Our target was a nuclear transport factor 2 family protein from Paenibacillus tarimensis, or possibly one domain of it. The site spanned helices, strands and loops, with aromatic side chains and methionines beside charged residues.

The target's sequence was: MSQHAMQELFHKFCQSILEKNMDDFFELFDDEAVFEYPYAPNGYTERMEGKEAIVRHLKDFPQQVDITQFGEPSFYFTLDPSVMIVEFEVTDGRMLSTGKPYLQKYISVIKTKNSKIIHYKDYWNPLVALAAMQGEMQQQAF

We began with this nanobody: DVQLVESGGGLVQPGGSLRLSCAASESLSIFSLLAWYRQGPGEQRELVAVINSVGSTKYADSVKGRFTISRDNAKNMVYLLMSNLRPEDTAVYYCNREGSDPWGQGTQVTVSS

Folding the sequences together gives this model.
């Protein structure tokens, strides 16, 4: 993909999260795509192999974390034209179980093929995630 | 789908204790909520207890002080320790992620004198 096309793909990634449109989100991925959390602490999911696994693990993300605004991304291109690195952050968001702010910072390493994501490495700060989950949980509904 | 298999149910006398176990087929997301639900005869399924990845919990008023939910993330296990059981606790107990399909078979708990 061109650099412009990869940047456009990332904007669709962010927009689908902001809109809570998980069907659009999953359409960005190849059927055999891999999604990773390289900084996930031991005992939590670190790797999802295939689109079915990605759907299984991420379909509920909008009910877990409410991201309402991202900051401006910084794009970095590599010697491999299929790979892009993006720095970006949540500027407005909330951990829904506790109601606490969730102001996460990301580095994403994204590999594409045939206009789809084939590998997504989602680097985030686990201390921010753990801190947002501490404390009194709000009432849960079915 | 991630499979959640309940076990540890049985017949117990009023005032007794029972420990339910739930085995997940794979590791769960750091953001996942896990819960125990129960469904009594002719009743709707109701939330009993919830736990998040860091061990924060919430309980239904009807079981608060008597039931304890816990999890072992390294073993992909969730537990429900039930104490001072009453006949009204009789139900099929289900372990589930945030109340979403699919549901397991559950494990029967019967509290009877």
């Amino acid at each position: 993909m061109s650099q412009h096309a990869m940047q456009e793909l990332f904007h669709k990634f962010c927009q689908s999260i902001l809109e809570k449109n998980m069907d659009d989100f999953f359409e960005l991925f190849d059927d055999e795509a891999v999604f990773e959390y390289p900084y996930a602490p031991n005992g939590y999911t670190e790797r999802m192999e295939g689109k079915e696994a990605i759907v299984r693990h991420l379909k509920d993300f909008p009910q877990q974390v409410d991201i309402t605004q991202f900051g401006e991304p910084s794009f970095y291109f590599t010697l491999d034209p299929s790979v892009m690195i993006v720095e970006f952050e949540v500027t407005d968001g909330r951990m829904l179980s506790t109601g606490k702010p969730y102001l996460q910072k990301y580095i994403s390493v994204i590999k594409t093929k045939n206009s789809k994501i084939i590998h997504y490495k989602d680097y985030w700060n686990p201390l921010v995630a753990l801190a947002a989950m501490q404390g009194e949980m709000q009432q849960q509904a079915f | 789908d991630v499979q959640l298999v309940e076990s540890g149910g049985g017949l117990v006398q009023p005032g007794g204790s029972l420990r339910l176990s739930c085995a997940a087929s794979e590791s769960l997301s750091i953001f996942s909520l896990l819960a125990w639900y129960r469904q009594g005869p002719g009743e709707q399924r109701e939330l009993v207890a919830v736990i998040n990845s860091v061990g924060s919990t919430k309980y239904a008023d009807s079981v608060k002080g008597r039931f304890t939910i816990s999890r072992d993330n390294a073993k992909n296990m969730v537990y429900l320790l039930m104490s001072n059981l009453r006949p009204e606790d009789t139900a099929v107990y289900y372990c589930n992620r945030e109340g979403s399909d699919p549901w397991g078979q559950g494990t029967q708990v019967t509290v009877s004198s």

Numbering ran sequentially along each chain, without an antibody scheme. Every structure and binding effect here was predicted by computation, and none was measured in a laboratory.

The first candidate combined S53L and V54Y in CDR2, for a large predicted loss. The binder's Ser53 had rested against the target's Tyr44, and Val54 against Leu130, Met133 and Gln134. The bulkier pair may have crowded that surface, but no reliable binding pose emerged to check.

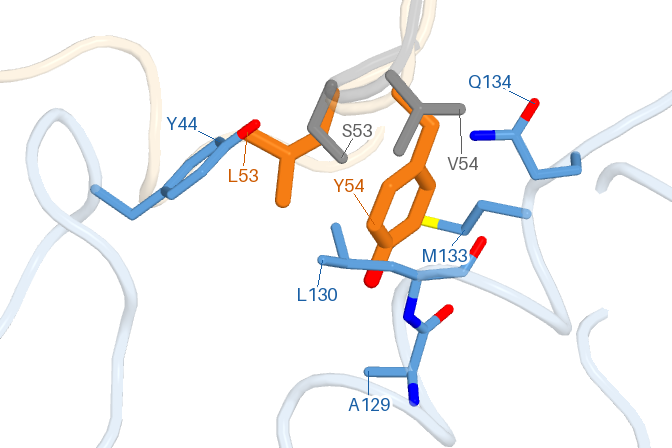
S53L and V54Y overlaid on the earlier pose near target Tyr44, Leu130 and Met133, with old side chains gray, new ones orange and the target blue. The close-ups each come from a single predicted structure, whose polar contacts are dashed; the text goes by what most predictions agree on, which may be fewer bonds.

Next came L33S in CDR1, also a large predicted loss. The leucine had touched the target's Ser97 and Met137. Small, polar serine probably could not replace that packing, and the complex became uncertain.

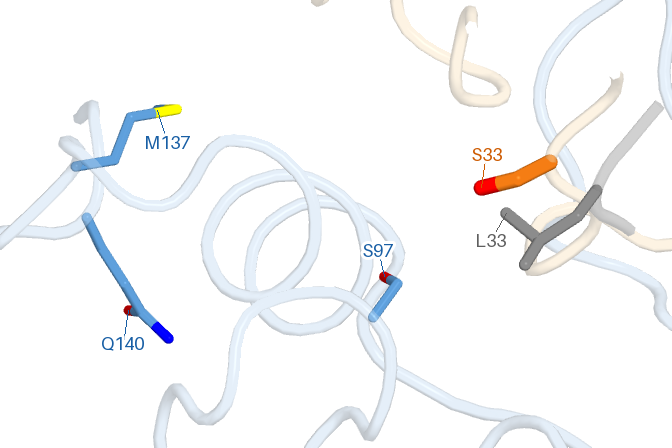
L33S beside target Ser97, Met137 and Gln140.

With I30L, the predicted loss was again large. This CDR1 isoleucine had nestled among the target's Pro41, Tyr44, Trp124, Leu130 and Met133. The contacts did not explain why so similar a side chain left no convincing pose.

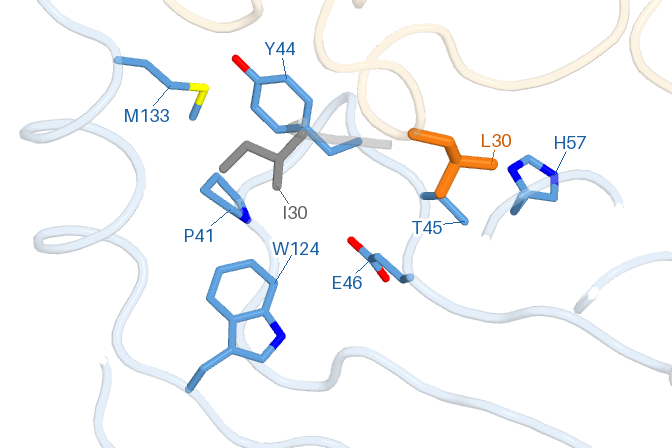
I30L overlaid on the earlier pose near target Pro41, Tyr44 and Trp124.

L28I, S53N and R97K together brought a predicted loss. In CDR3, Lys97 traded a hydrogen bond to the target's Arg56 backbone for a salt bridge with Asp60, while Asn53 added contact with Met133. However, binder positions 28 and 29 gave up backbone bonding to the target's Thr45, and Val2 and Glu26 also lost contacts. A loosened CDR1 may have outweighed the additions.

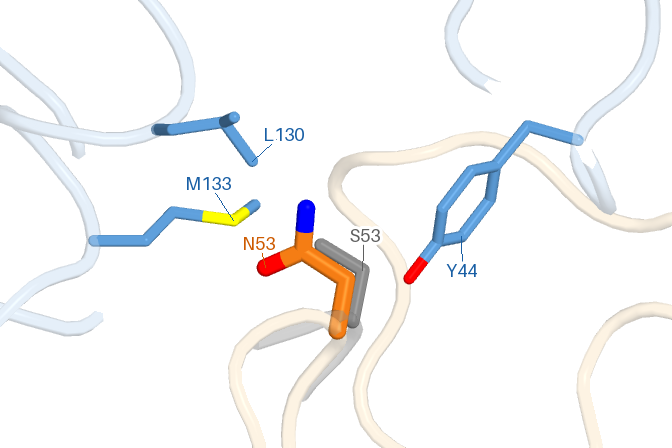
S53N beside target Tyr44, Leu130 and Met133.

Pairing F31Q with V54I produced a large predicted loss and no dependable pose. The binder's Phe31 had lain against the target's Phe61, Gln64, Val65, Met95 and Tyr102. Glutamine seemed a poor fit for that mostly nonpolar patch, though the CDR2 swap could have contributed.

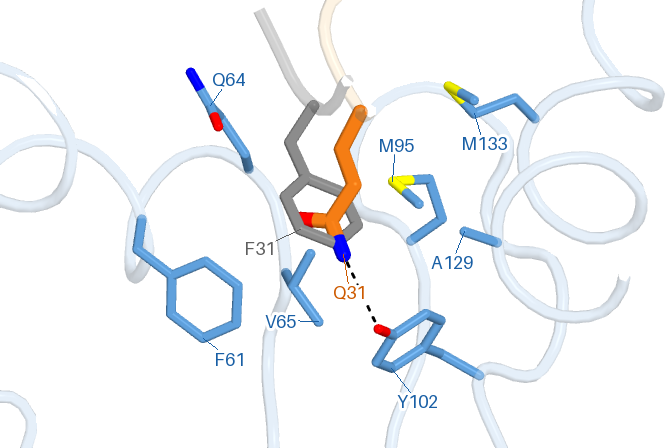
F31Q among target Phe61, Val65, Met95 and Tyr102.

S56V, in CDR2, gave a predicted gain. Serine's hydrogen bonds to the target's backbone at Met133 and Gly135 disappeared, while valine kept the contact with Met137. Elsewhere, the binder's Asp1 formed a salt bridge with the target's Lys59. A nonpolar side chain may have suited the methionine better, and this became the current lead.

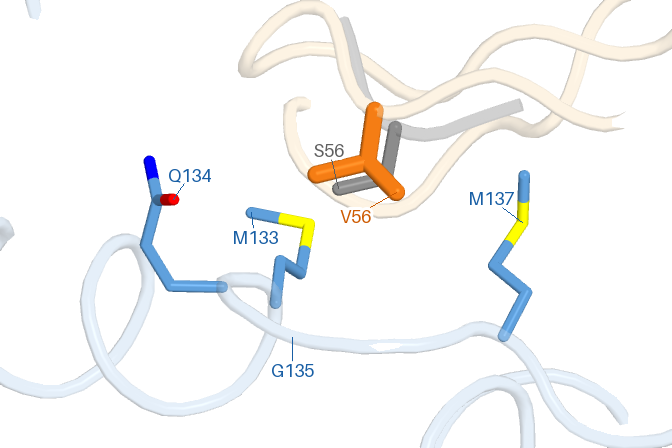
S56V beside target Met133, Gly135 and Met137.

On that background, N52E with E98Q led to a large predicted loss, leaving the pose unresolved. The binder's Glu98 had held no stable contact, but Asn52 had hydrogen-bonded to the target's Met133 backbone. Glutamate cannot donate a hydrogen bond as asparagine does, which may have mattered.

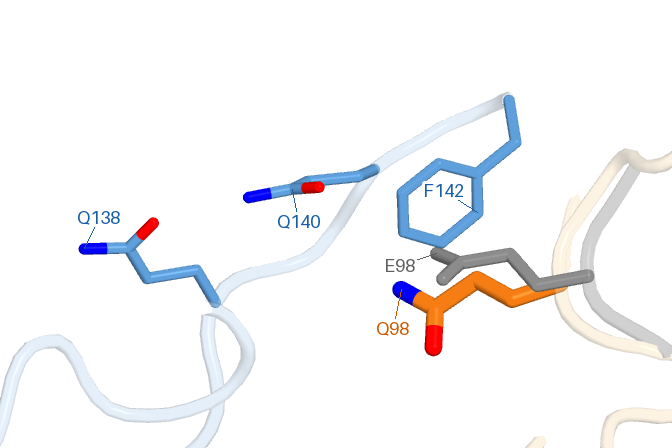
E98Q near target Gln138, Gln140 and Phe142.

The next candidate carried E26R, S32N and Y59D, and its predicted loss was large. The binder's Ser32 and Tyr59 had only grazed the target, whereas Glu26 had formed a salt bridge with its Arg56. Reversing that charge could have introduced repulsion, although no clear pose supported the idea.

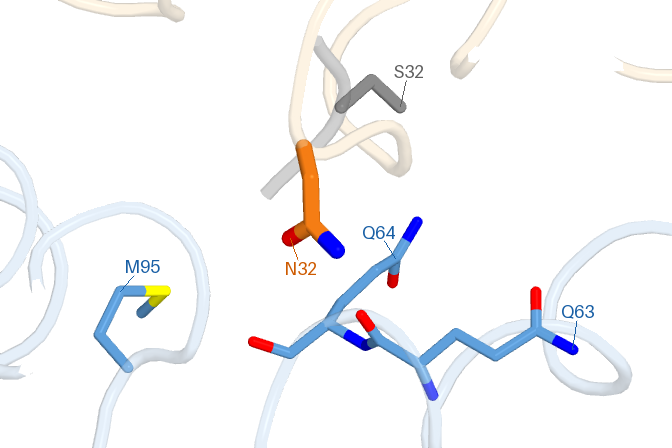
S32N overlaid on the earlier pose near target Gln63, Gln64 and Met95.

E26F, S53V and Y59D likewise meant a large predicted loss. Phenylalanine could not pair with the target's Arg56, valine added bulk by Tyr44, and aspartate put a charge near Phe142. Any of these might have unsettled the pose.

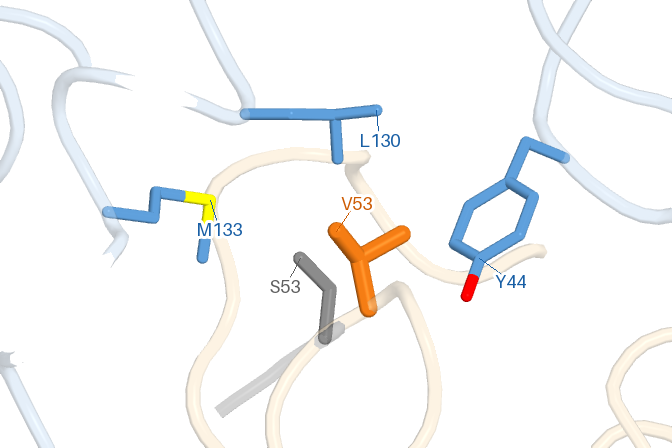
S53V beside target Tyr44, Leu130 and Met133.

For N52P with S53V, the result was a large predicted loss, without a credible pose. Proline removed the side chain that had bonded to the target's Met133, and may have distorted CDR2 where it met Tyr44. Its effect could not be separated from valine's.

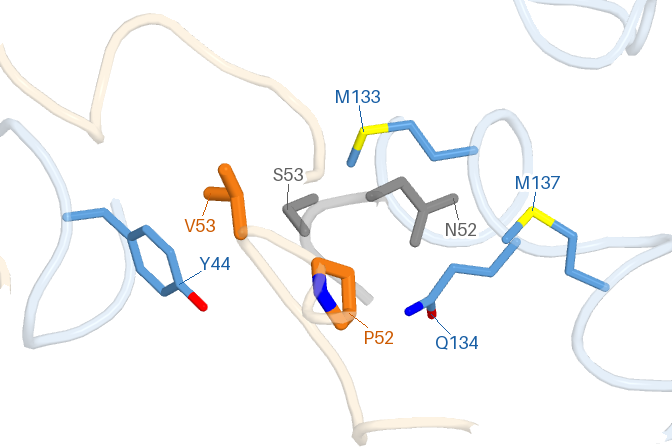
N52P and S53V near target Tyr44, Met133 and Met137.

Then I30L returned, now alongside Val56, and made essentially no predicted difference. Leucine touched the same target residues as isoleucine, and the binder's Asn73 merely slipped off the target's Gly43. Tolerance for this swap apparently depended on the background. The current lead kept isoleucine.

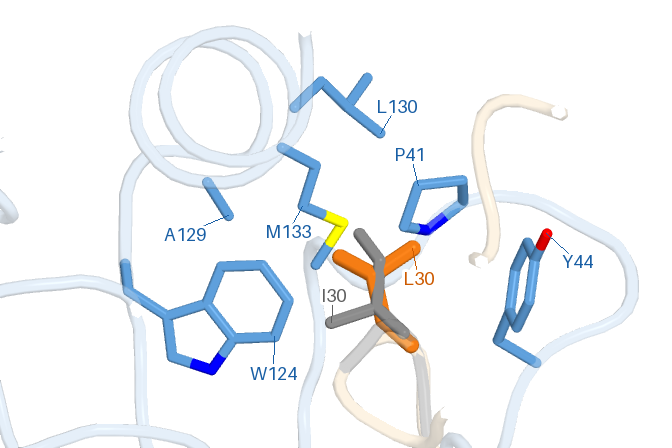
I30L among target Pro41, Tyr44, Trp124 and Leu130.

A large predicted loss followed S29Y, F31R and R97N. The binder's Ser29 had made only light contact, but the other swaps put a charge in place of Phe31 and removed Arg97, by then paired with the target's Asp60. Either could explain why no firm pose was found.

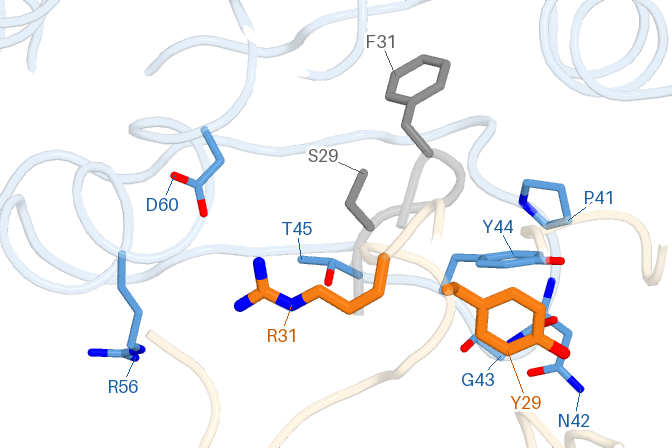
S29Y and F31R overlaid on the earlier pose near target Tyr44, Thr45 and Asp60.

F31L with Y59W came out as a predicted loss. Leu31 still touched the target's Phe61, Gln64, Val65 and Met95, but no longer reached Tyr102 or Ala129, and Trp59 found no lasting partner. Leucine may have preserved the nonpolar character while filling the space less well.

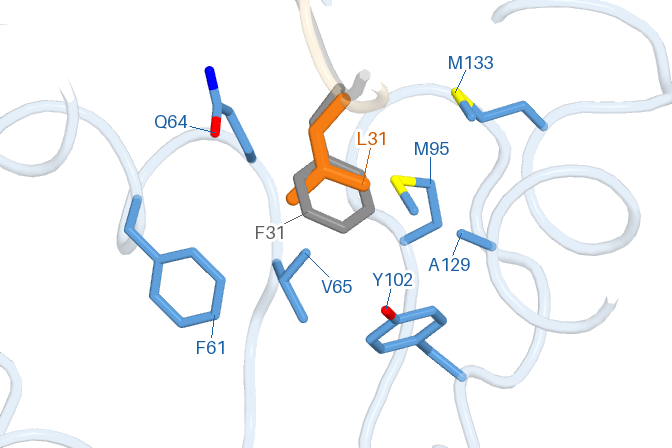
F31L among target Phe61, Val65, Met95 and Tyr102.

S53A, E98L and G99N delivered a predicted gain. Ala53 kept the backbone hydrogen bond to the target's Tyr44 and added packing against Met133. Leu98 and Asn99 only brushed the target, but their CDR3 neighbors engaged it: Ser100 bonded to Asp60, and the Asp101 backbone to Lys59. The binder's Phe31 also exchanged Tyr102 and Ala129 for Trp124. No swap could be credited alone, and all three entered the current lead.

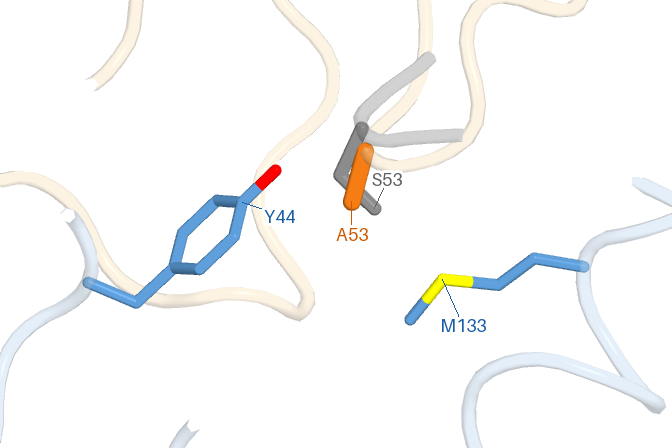
S53A beside target Tyr44 and Met133.

S32A with N99S left predicted binding about level. Ala32 skimmed the target's Gln64 as serine had, and Ser99 stayed lightly against Asp60 while brushing Gln63. Both positions seemed peripheral, and neither swap was kept.

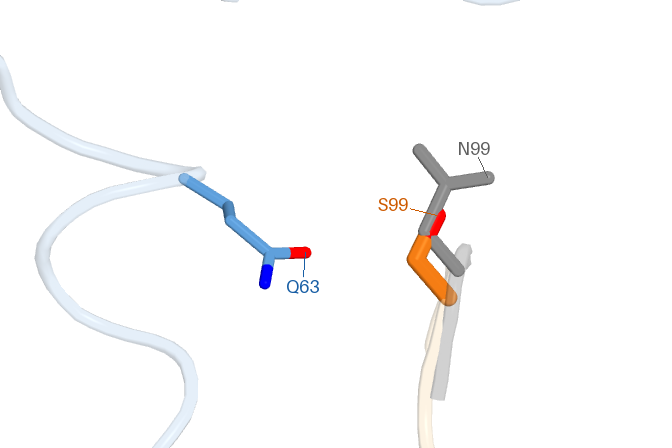
N99S near target Gln63.

I30K caused a large predicted loss, and the pose became doubtful. Isoleucine had sat among the target's Pro41, Tyr44, Trp124 and Leu130, where burying lysine's charge would probably be costly.

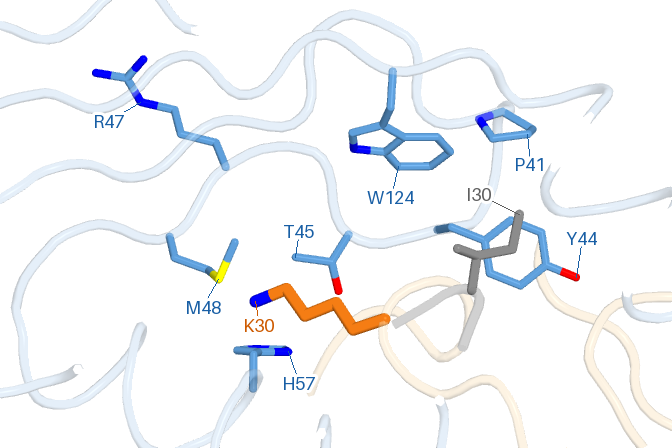
I30K overlaid on the earlier pose near target Pro41, Tyr44 and Trp124.

L28Q with V54Q yielded a predicted gain. Gln28 preserved the backbone bonds to the target's Thr45. Gln54 retained valine's contacts and added a hydrogen bond to the target's Leu130 backbone, while the binder's Asp101 gained a salt bridge with Lys59. Glutamine's ability to both pack and bond may have helped, though the swaps were not tested separately. Both were kept.

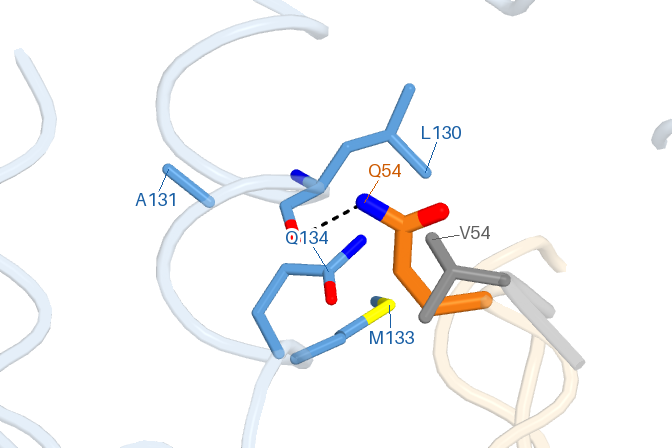
V54Q beside target Leu130, Met133 and Gln134.

That candidate was the best overall, a large predicted gain over the start, with a confidently modelled interface. It carried L28Q, S53A, V54Q, S56V, E98L and G99N.

Its sequence was: DVQLVESGGGLVQPGGSLRLSCAASESQSIFSLLAWYRQGPGEQRELVAVINAQGVTKYADSVKGRFTISRDNAKNMVYLLMSNLRPEDTAVYYCNRLNSDPWGQGTQVTVSS

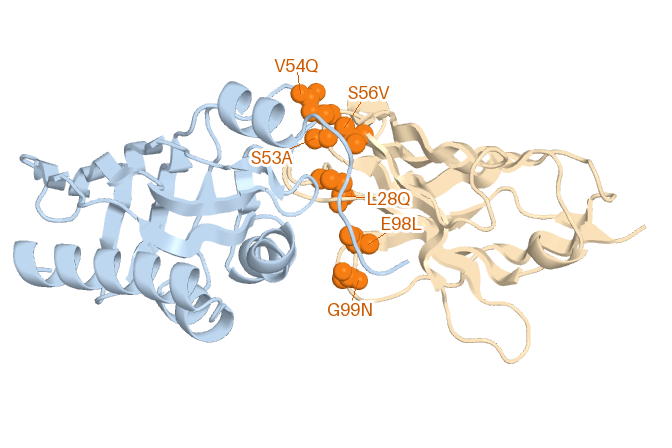
The final complex, with the target pale blue, the binder pale orange and side chains changed from the start as orange spheres.

So what did this target want? In CDR1, the predictions favored nonpolar anchors: isoleucine, or in one background leucine, at 30 against the target's Tyr44 and Trp124, phenylalanine at 31 against Phe61 and Met95, and leucine at 33 against Met137. They also favored binder residues 27 to 29 bonding through their backbone to the target's Thr45.

In CDR2, they favored Asn52 and Gln54 for bonding to the target's backbone, a small residue at 53, and valine at 56 against Met137. Around these, the binder's Glu26 met the target's Arg56, while Ser100 and Asp101 met Asp60 and Lys59.

They disfavored polar or charged side chains at the nonpolar anchors. They also argued against replacing Glu26 or Asn52 and enlarging position 53, although those warnings came only from combined swaps.